Side-chain substitutions in a nanobody against a YdhG-like protein

The target is a bacterial protein containing a YdhG-like domain. The site considered here is a largely nonpolar stretch of helix, together with part of a second helix and nearby loops.

Target sequence: MQYDVKTPDEYLQKIEDDWRRTSLLQLRALILAAAPDVVESIHYKMLGYALDGDFVFHLNAQRNYVSLYAGDAARIDPEGALLKGLSVGKGCVRFSKSKSVTDSRIVEFIERAVVLKRQGIDFSC

Starting nanobody (VHH) sequence: QLQLVESGGGLVQAGGSMRLSCAASRNIEYMIVGWHRQAPGKQRELVAKILLGRTNYADSVKGRFTISRDNTKNTVYLQMNSLKVEDTAVYYCAAAEAYGKLIYWGQGTQVTVSS

Structure prediction before any mutation:
Amino acid sequence: MQYDVKTPDEYLQKIEDDWRRTSLLQLRALILAAAPDVVESIHYKMLGYALDGDFVFHLNAQRNYVSLYAGDAARIDPEGALLKGLSVGKGCVRFSKSKSVTDSRIVEFIERAVVLKRQGIDFSC
Amino acid sequence: QLQLVESGGGLVQAGGSMRLSCAASRNIEYMIVGWHRQAPGKQRELVAKILLGRTNYADSVKGRFTISRDNTKNTVYLQMNSLKVEDTAVYYCAAAEAYGKLIYWGQGTQVTVSS
Repeated sequence: MQYDVKTPDEYLQKIEDDWRRTSLLQLRALILAAAPDVVESIHYKMLGYALDGDFVFHLNAQRNYVSLYAGDAARIDPEGALLKGLSVGKGCVRFSKSKSVTDSRIVEFIERAVVLKRQGIDFSC
Repeated sequence: QLQLVESGGGLVQAGGSMRLSCAASRNIEYMIVGWHRQAPGKQRELVAKILLGRTNYADSVKGRFTISRDNTKNTVYLQMNSLKVEDTAVYYCAAAEAYGKLIYWGQGTQVTVSS
């Protein structure tokens, strides 16, 4: 879904108060803890997270998923171990209602993406 | 604003156990919450912290202390087992939003471990 908002606070106010808000807020907290210097903004009508002006993540609540966009997952998790059991699409990792953010290894995936981005490694799709 | 209120401190014999509680005035589920302590004449030090079920402990307390949270009560706990005299300190609850740099502190609770 696309939200016509100008700020992250507006985005967070518009999300339905259901499991998607919970999952989105969990992913957001993990991103911000992994990269305290990240700049949060609205980009592509989603939450965007940039390091030194370069976006590393986008985060969006959709009808059936909360999606974490980080680019090419194979560049970040080449063994596939961190994303095991999760739905991986083109450039994104999807969390359905049944998939627990906190019981997954997504935090390690997020941390690895930040490390790679700071090293200047391109994992865009 | 966020208010944090510690409870559960007091006097305990070495080898004993104690549980500290930190009650928050609003939802802290998405915040980094932790316990710090300050012994007389020492710097305040991190003891344990928790974010979304992920925990981290100071080396001096690993295996003896456990941090946990109950999001339905907006409360974070510190279970302290096998207490030592060197654990004597004022224990402070602290919470930080993952976004931004603001840290909220409680007033502290005294823990005294007697030999």

Residues are numbered sequentially along each chain, not by an antibody scheme. All structures and changes in binding are computed predictions, unconfirmed by measurement. Each candidate is made from the best design so far, called the parent sequence, and is compared with it.

With binder Leu52 changed to Arg, the modelled complex seems far more loosely bound. In the parent, this CDR2 leucine rests against target Gln26 and Leu30, whereas the arginine variant has no reliable placement on the target. A long, charged side chain probably suits the surface around Leu30 poorly.

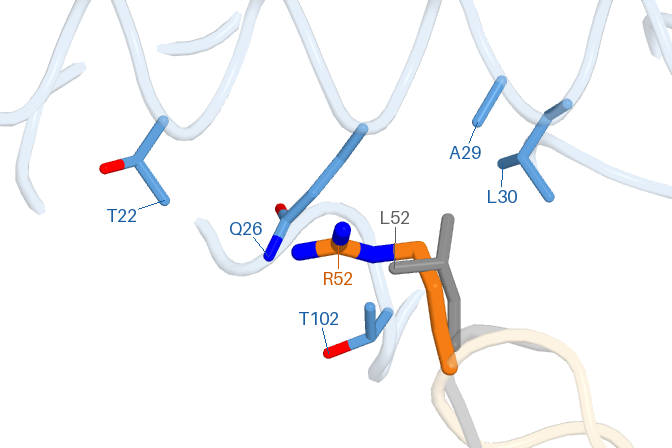
Leu52 to Arg, overlaid on the parent's pose, with the old side chain gray, the new one orange and target residues, including Gln26 and Leu30, blue. The close-ups each come from a single predicted structure, whose polar contacts are dashed; some don't hold up in repeat predictions, and the text doesn't count them.

Introducing Leu51 to Ile, also in CDR2, greatly decreases predicted affinity. The leucine only grazes target Ala29, Leu30 and Ala33, yet its isomer leaves the binding mode uncertain. Such light contacts do not explain so large a loss.

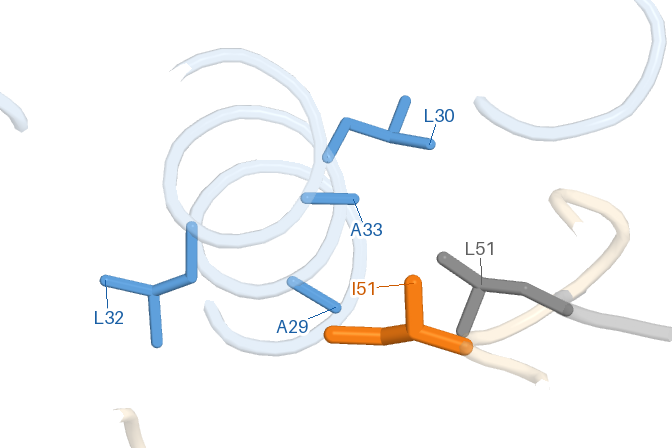
Leu51 to Ile beside target Ala29, Leu30 and Ala33.

Ala98 to Pro in CDR3 is a probable large impairment. The alanine lies against target Leu32, and with proline no dependable complex emerges. Proline restricts the backbone, which the loop may not tolerate in this sequence context.

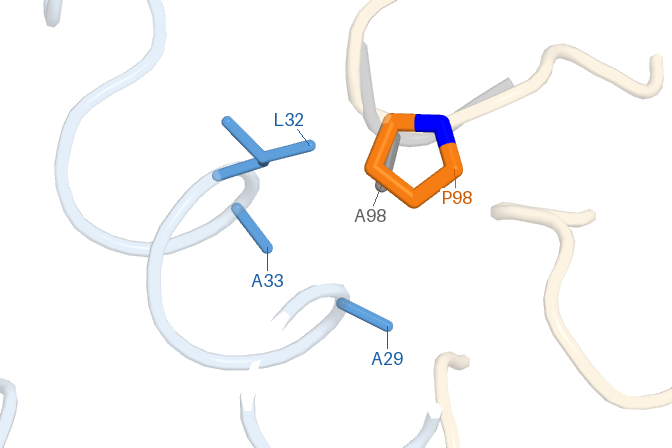
Ala98 to Pro beside target Ala29, Leu32 and Ala33.

With Arg54 to Gln in CDR2, the predicted complex seems more loosely bound. The arginine contacts target Val107, plausibly through the hydrocarbon part of its side chain. Glutamine is shorter and uncharged, and its contacts cannot be assigned reliably.

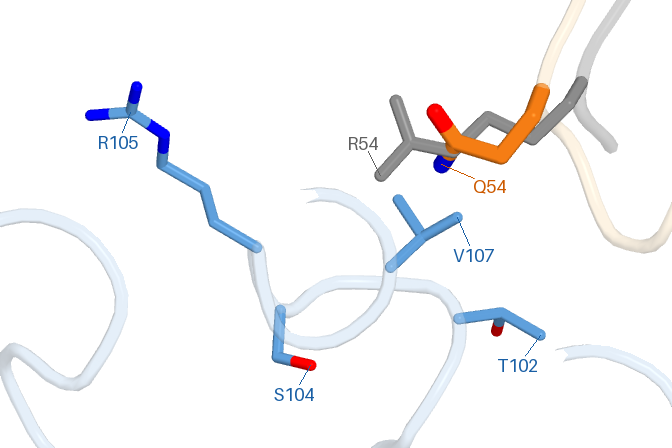
Arg54 to Gln near target Thr102, Arg105 and Val107.

Introducing Arg54 to Thr sharply lowers computed affinity. The binder no longer settles into a clear position, and a short, branched threonine may be unable to reach target Val107 as arginine does.

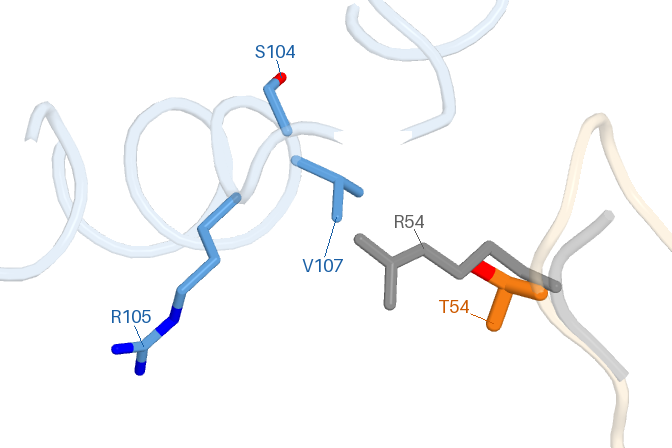
Arg54 to Thr, overlaid on the parent's pose, near target Ser104, Arg105 and Val107.

Tyr30 to His in CDR1 is a likely severe impairment. The tyrosine lies against target Leu25 and Gln26, while the histidine variant cannot be placed with certainty. Its smaller, more polar ring may cover this part of the helix less well.

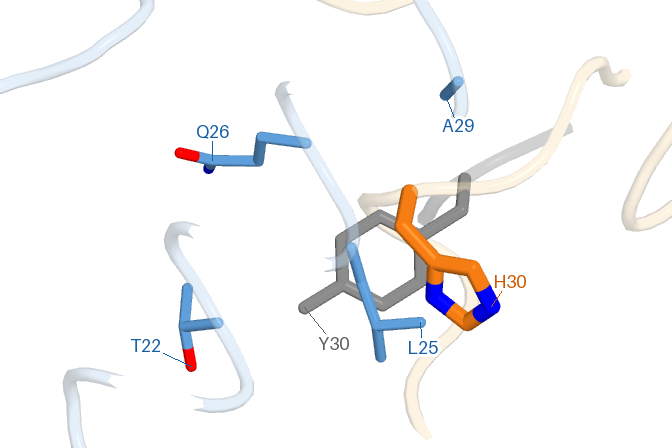
Tyr30 to His beside target Leu25 and Gln26.

With Arg54 to Gly and Tyr99 to Arg together, the modelled complex seems much more loosely bound. Arg54 meets target Val107 in the parent, and Tyr99, in CDR3, meets target Leu32. The candidate gives no trustworthy arrangement, and the loss cannot be assigned to either substitution alone.

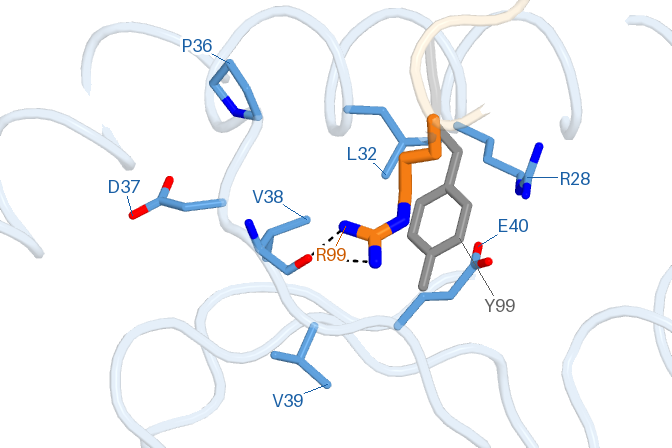
Tyr99 to Arg near target Arg28, Leu32 and Pro36.

Introducing Leu52 to Tyr along with Tyr99 to Arg greatly reduces expected affinity. The pair alters side chains that contact target Gln26, Leu30 and Leu32, and the resulting interface is unresolved. Both double substitutions share Arg99, but neither isolates its effect.

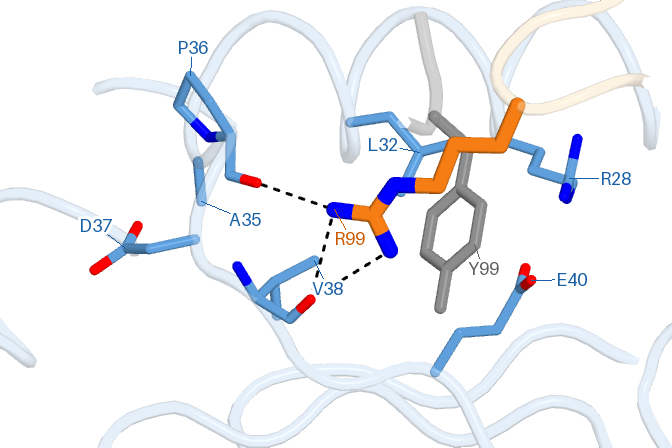
Tyr99 to Arg near target Leu32, Ala35 and Asp37.

Arg54 to Lys is a probable impairment. Lysine keeps the positive charge, but the parent's contact with target Val107 gives way to an uncertain placement. Charge alone thus appears insufficient here, and the starting design remains the parent sequence.

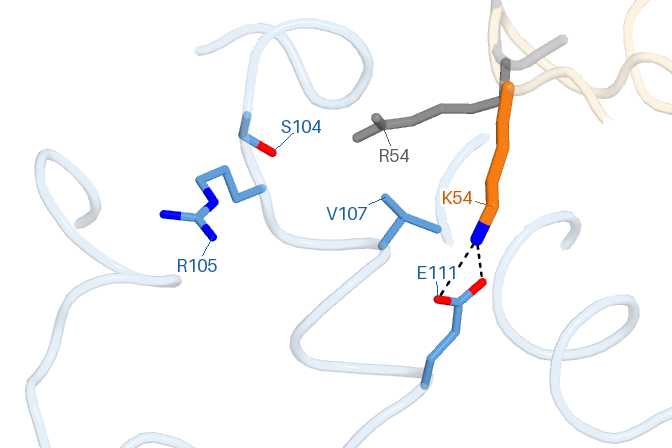
Arg54 to Lys near target Val107 and Glu111.

With Tyr99 to Gly, the modelled complex seems far more tightly bound. The tyrosine presses on target Leu32, whereas glycine only brushes Leu32, Ala33 and Pro36. Elsewhere, binder Leu51 gains packing against target Leu30. Removing the bulky ring, or freeing the backbone, may let the rest of the binder sit better, so a side chain that touches the target is not necessarily helping. This candidate becomes the parent sequence.

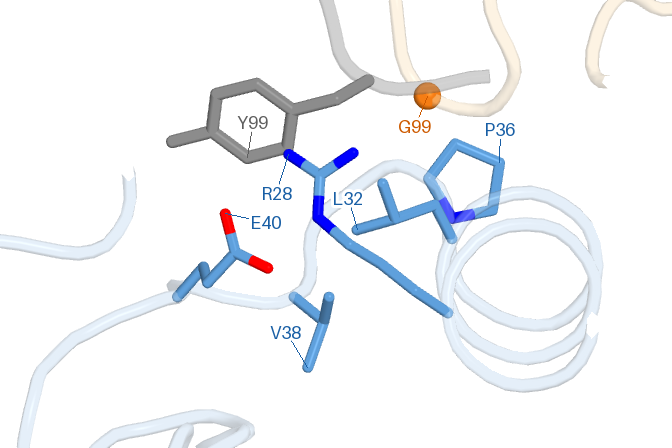
Tyr99 to Gly near target Leu32 and Pro36.

Introducing Arg54 to Ser and Ala98 to Ile strongly decreases predicted affinity. In the new parent, Arg54 touches target Val107 and forms a salt bridge with Glu111, while Ala98 nestles against target Ala29, Leu32 and Ala33. The candidate has no well-defined binding mode. Serine cannot make the salt bridge and isoleucine may crowd the helix, but the two effects are not separated.

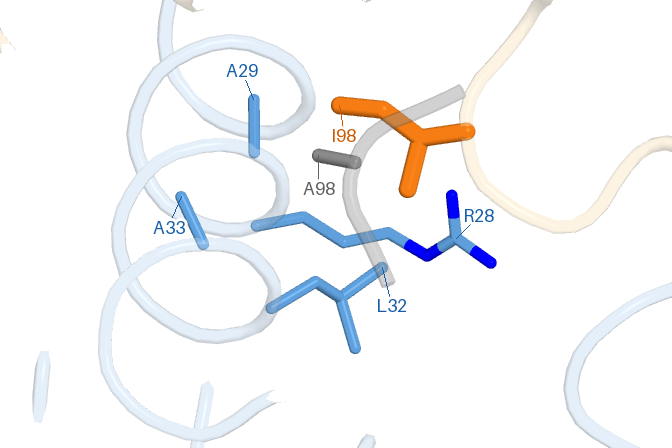
Ala98 to Ile beside target Ala29, Leu32 and Ala33.

Tyr30 to Trp is a probable major impairment. Tyrosine's fit against target Leu25 and Gln26 is replaced by an unreliable placement. Since both a smaller and a larger ring fare badly, the position seems to need a particular shape as well as aromatic character.

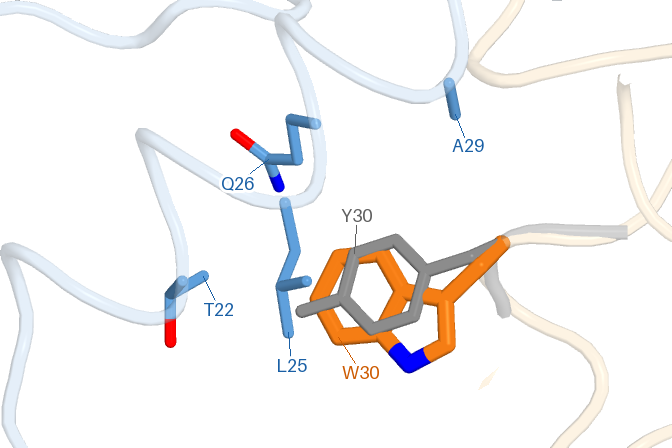
Tyr30 to Trp beside target Leu25 and Gln26.

With Gly53 to Asn in CDR2, the predicted complex seems more tightly bound. Glycine makes no lasting contact, but asparagine rests on target Thr102 and hydrogen bonds to its backbone. An amide suits a loop, where backbone groups are often free to take a partner. The gain apparently outweighs binder Leu51's loss of packing against target Ala29 and Leu30, and Asn53 is carried forward with Gly99.

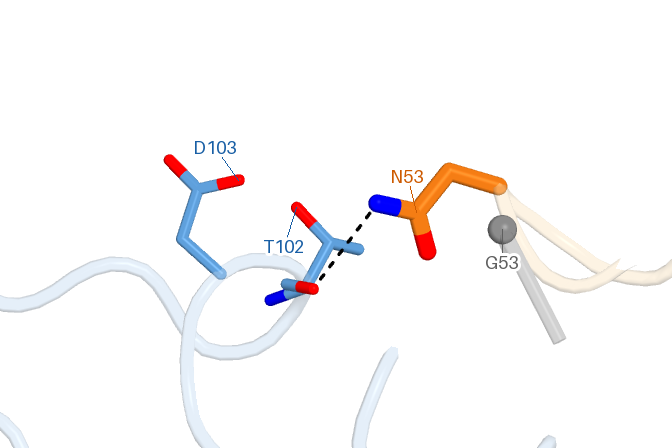
Gly53 to Asn beside target Thr102 and Asp103.

Introducing Arg54 to Asn decreases computed affinity. Asparagine still contacts target Val107, and binder Leu51 regains contact with target Ala29, but the salt bridge to Glu111 disappears. This suggests that the charge pair adds something that packing does not replace.

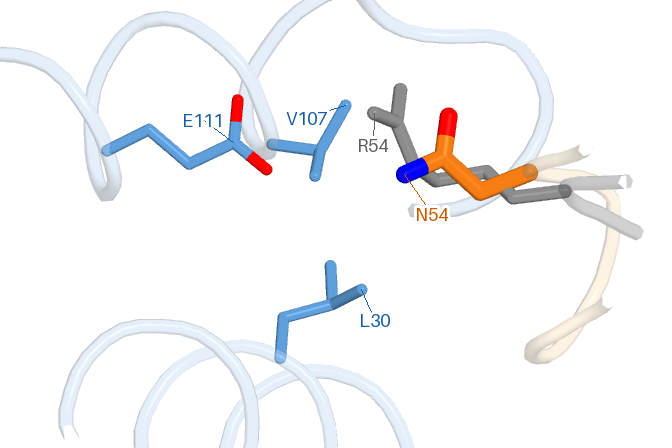
Arg54 to Asn near target Leu30, Val107 and Glu111.

Ala98 to Pro combined with Ile103 to Thr, both in CDR3, is a probable improvement. In this parent, Ala98 contacts target Ala29 and Leu32, and the nonpolar proline ring extends that contact to Ala33. Binder position 103 has no persistent target contact before or after. Proline alone fared badly in the starting design, so its effect probably depends on context, perhaps on having glycine as its neighbor in place of tyrosine. Neither substitution can take sole credit, and both enter the parent sequence.

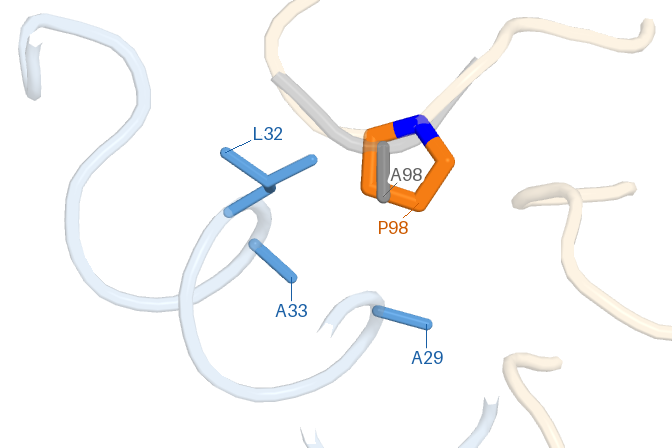
Ala98 to Pro with target Ala29, Leu32 and Ala33.

With Tyr30 to Val, the modelled complex seems far more loosely bound. Valine still touches target Leu25 and Gln26, and binder Glu29 even gains a hydrogen bond to Gln26. The contacts alone do not account for the loss, though a small side chain may meet the same residues while burying less surface.

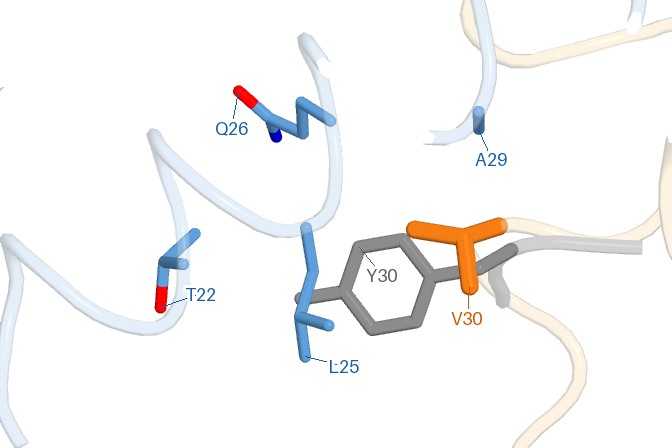
Tyr30 to Val beside target Leu25 and Gln26.

Introducing Arg54 to Asn into the present parent lowers predicted affinity. Contact with target Val107 survives and binder Leu51 picks up target Leu30, but the Glu111 salt bridge is again lost. Binder Asn53 also loses its hydrogen bond to target Thr102, so the arginine may help to position its neighbor.

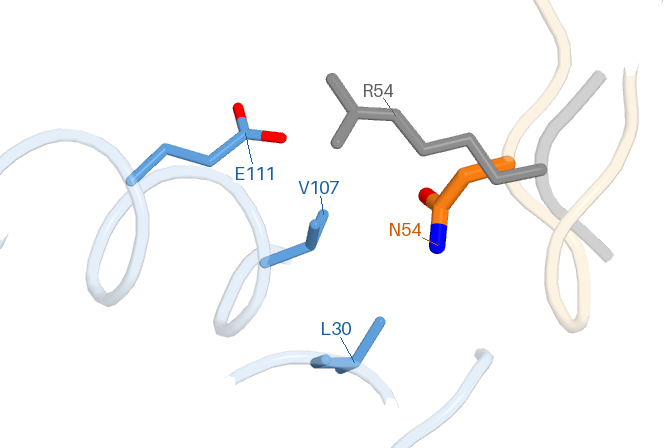
Arg54 to Asn with target Leu30, Val107 and Glu111.

Asn53 to Leu is a likely large impairment. Leucine is similar in size and still lies against target Thr102, but its side chain cannot hydrogen bond to the backbone. The comparison suggests that asparagine's value lies mainly in its polar amide, and the parent sequence is retained.

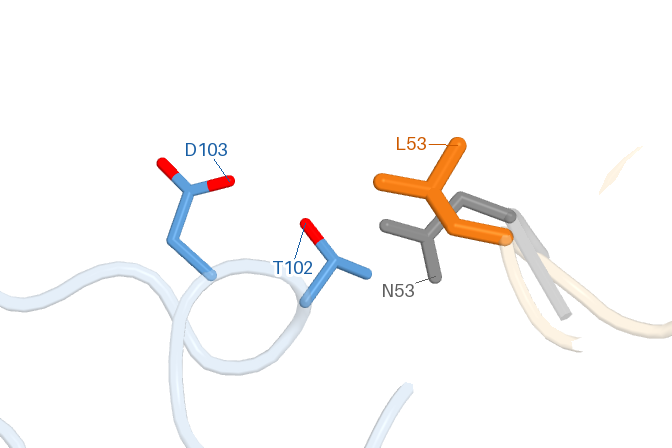
Asn53 to Leu beside target Thr102 and Asp103.

The best design overall carries Gly53 to Asn, Ala98 to Pro, Tyr99 to Gly and Ile103 to Thr. It is predicted to bind far better than the start, and its interface is modelled with confidence.

Final sequence: QLQLVESGGGLVQAGGSMRLSCAASRNIEYMIVGWHRQAPGKQRELVAKILLNRTNYADSVKGRFTISRDNTKNTVYLQMNSLKVEDTAVYYCAAAEPGGKLTYWGQGTQVTVSS

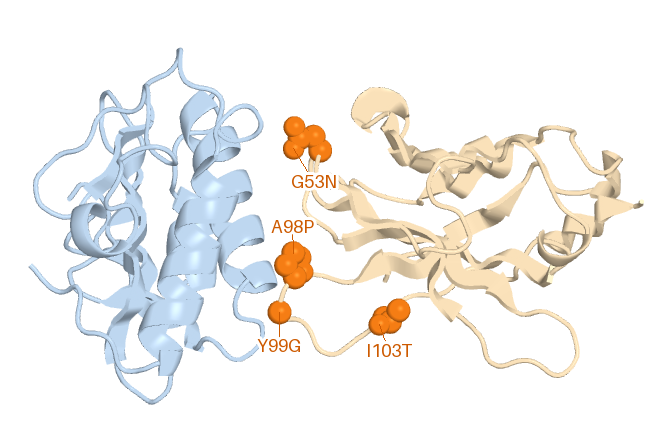
The whole final complex, with the target pale blue, the binder pale orange and the side chains that differ from the start as orange spheres.

Against this target, the predictions favor closely fitted packing along the helix from Leu25 to Ala33, supported by polar contacts beside it. Binder Tyr30 covers target Leu25 and Gln26, binder Leu52 meets target Gln26, Leu30 and Thr102, and binder Pro98 fits against target Ala29, Leu32 and Ala33. Glycine is preferred at binder position 99, and the proline is favored only in the design that also has Gly99, Asn53 and Thr103. The polar contacts call for an amide at binder position 53, to reach the backbone of target Thr102, and arginine at 54, to lie on target Val107 and pair with Glu111. The predictions argue against smaller or larger replacements for Tyr30, isoleucine at 51, arginine at 52, leucine at 53, a bulky ring at 99 and every replacement tried for Arg54, including lysine.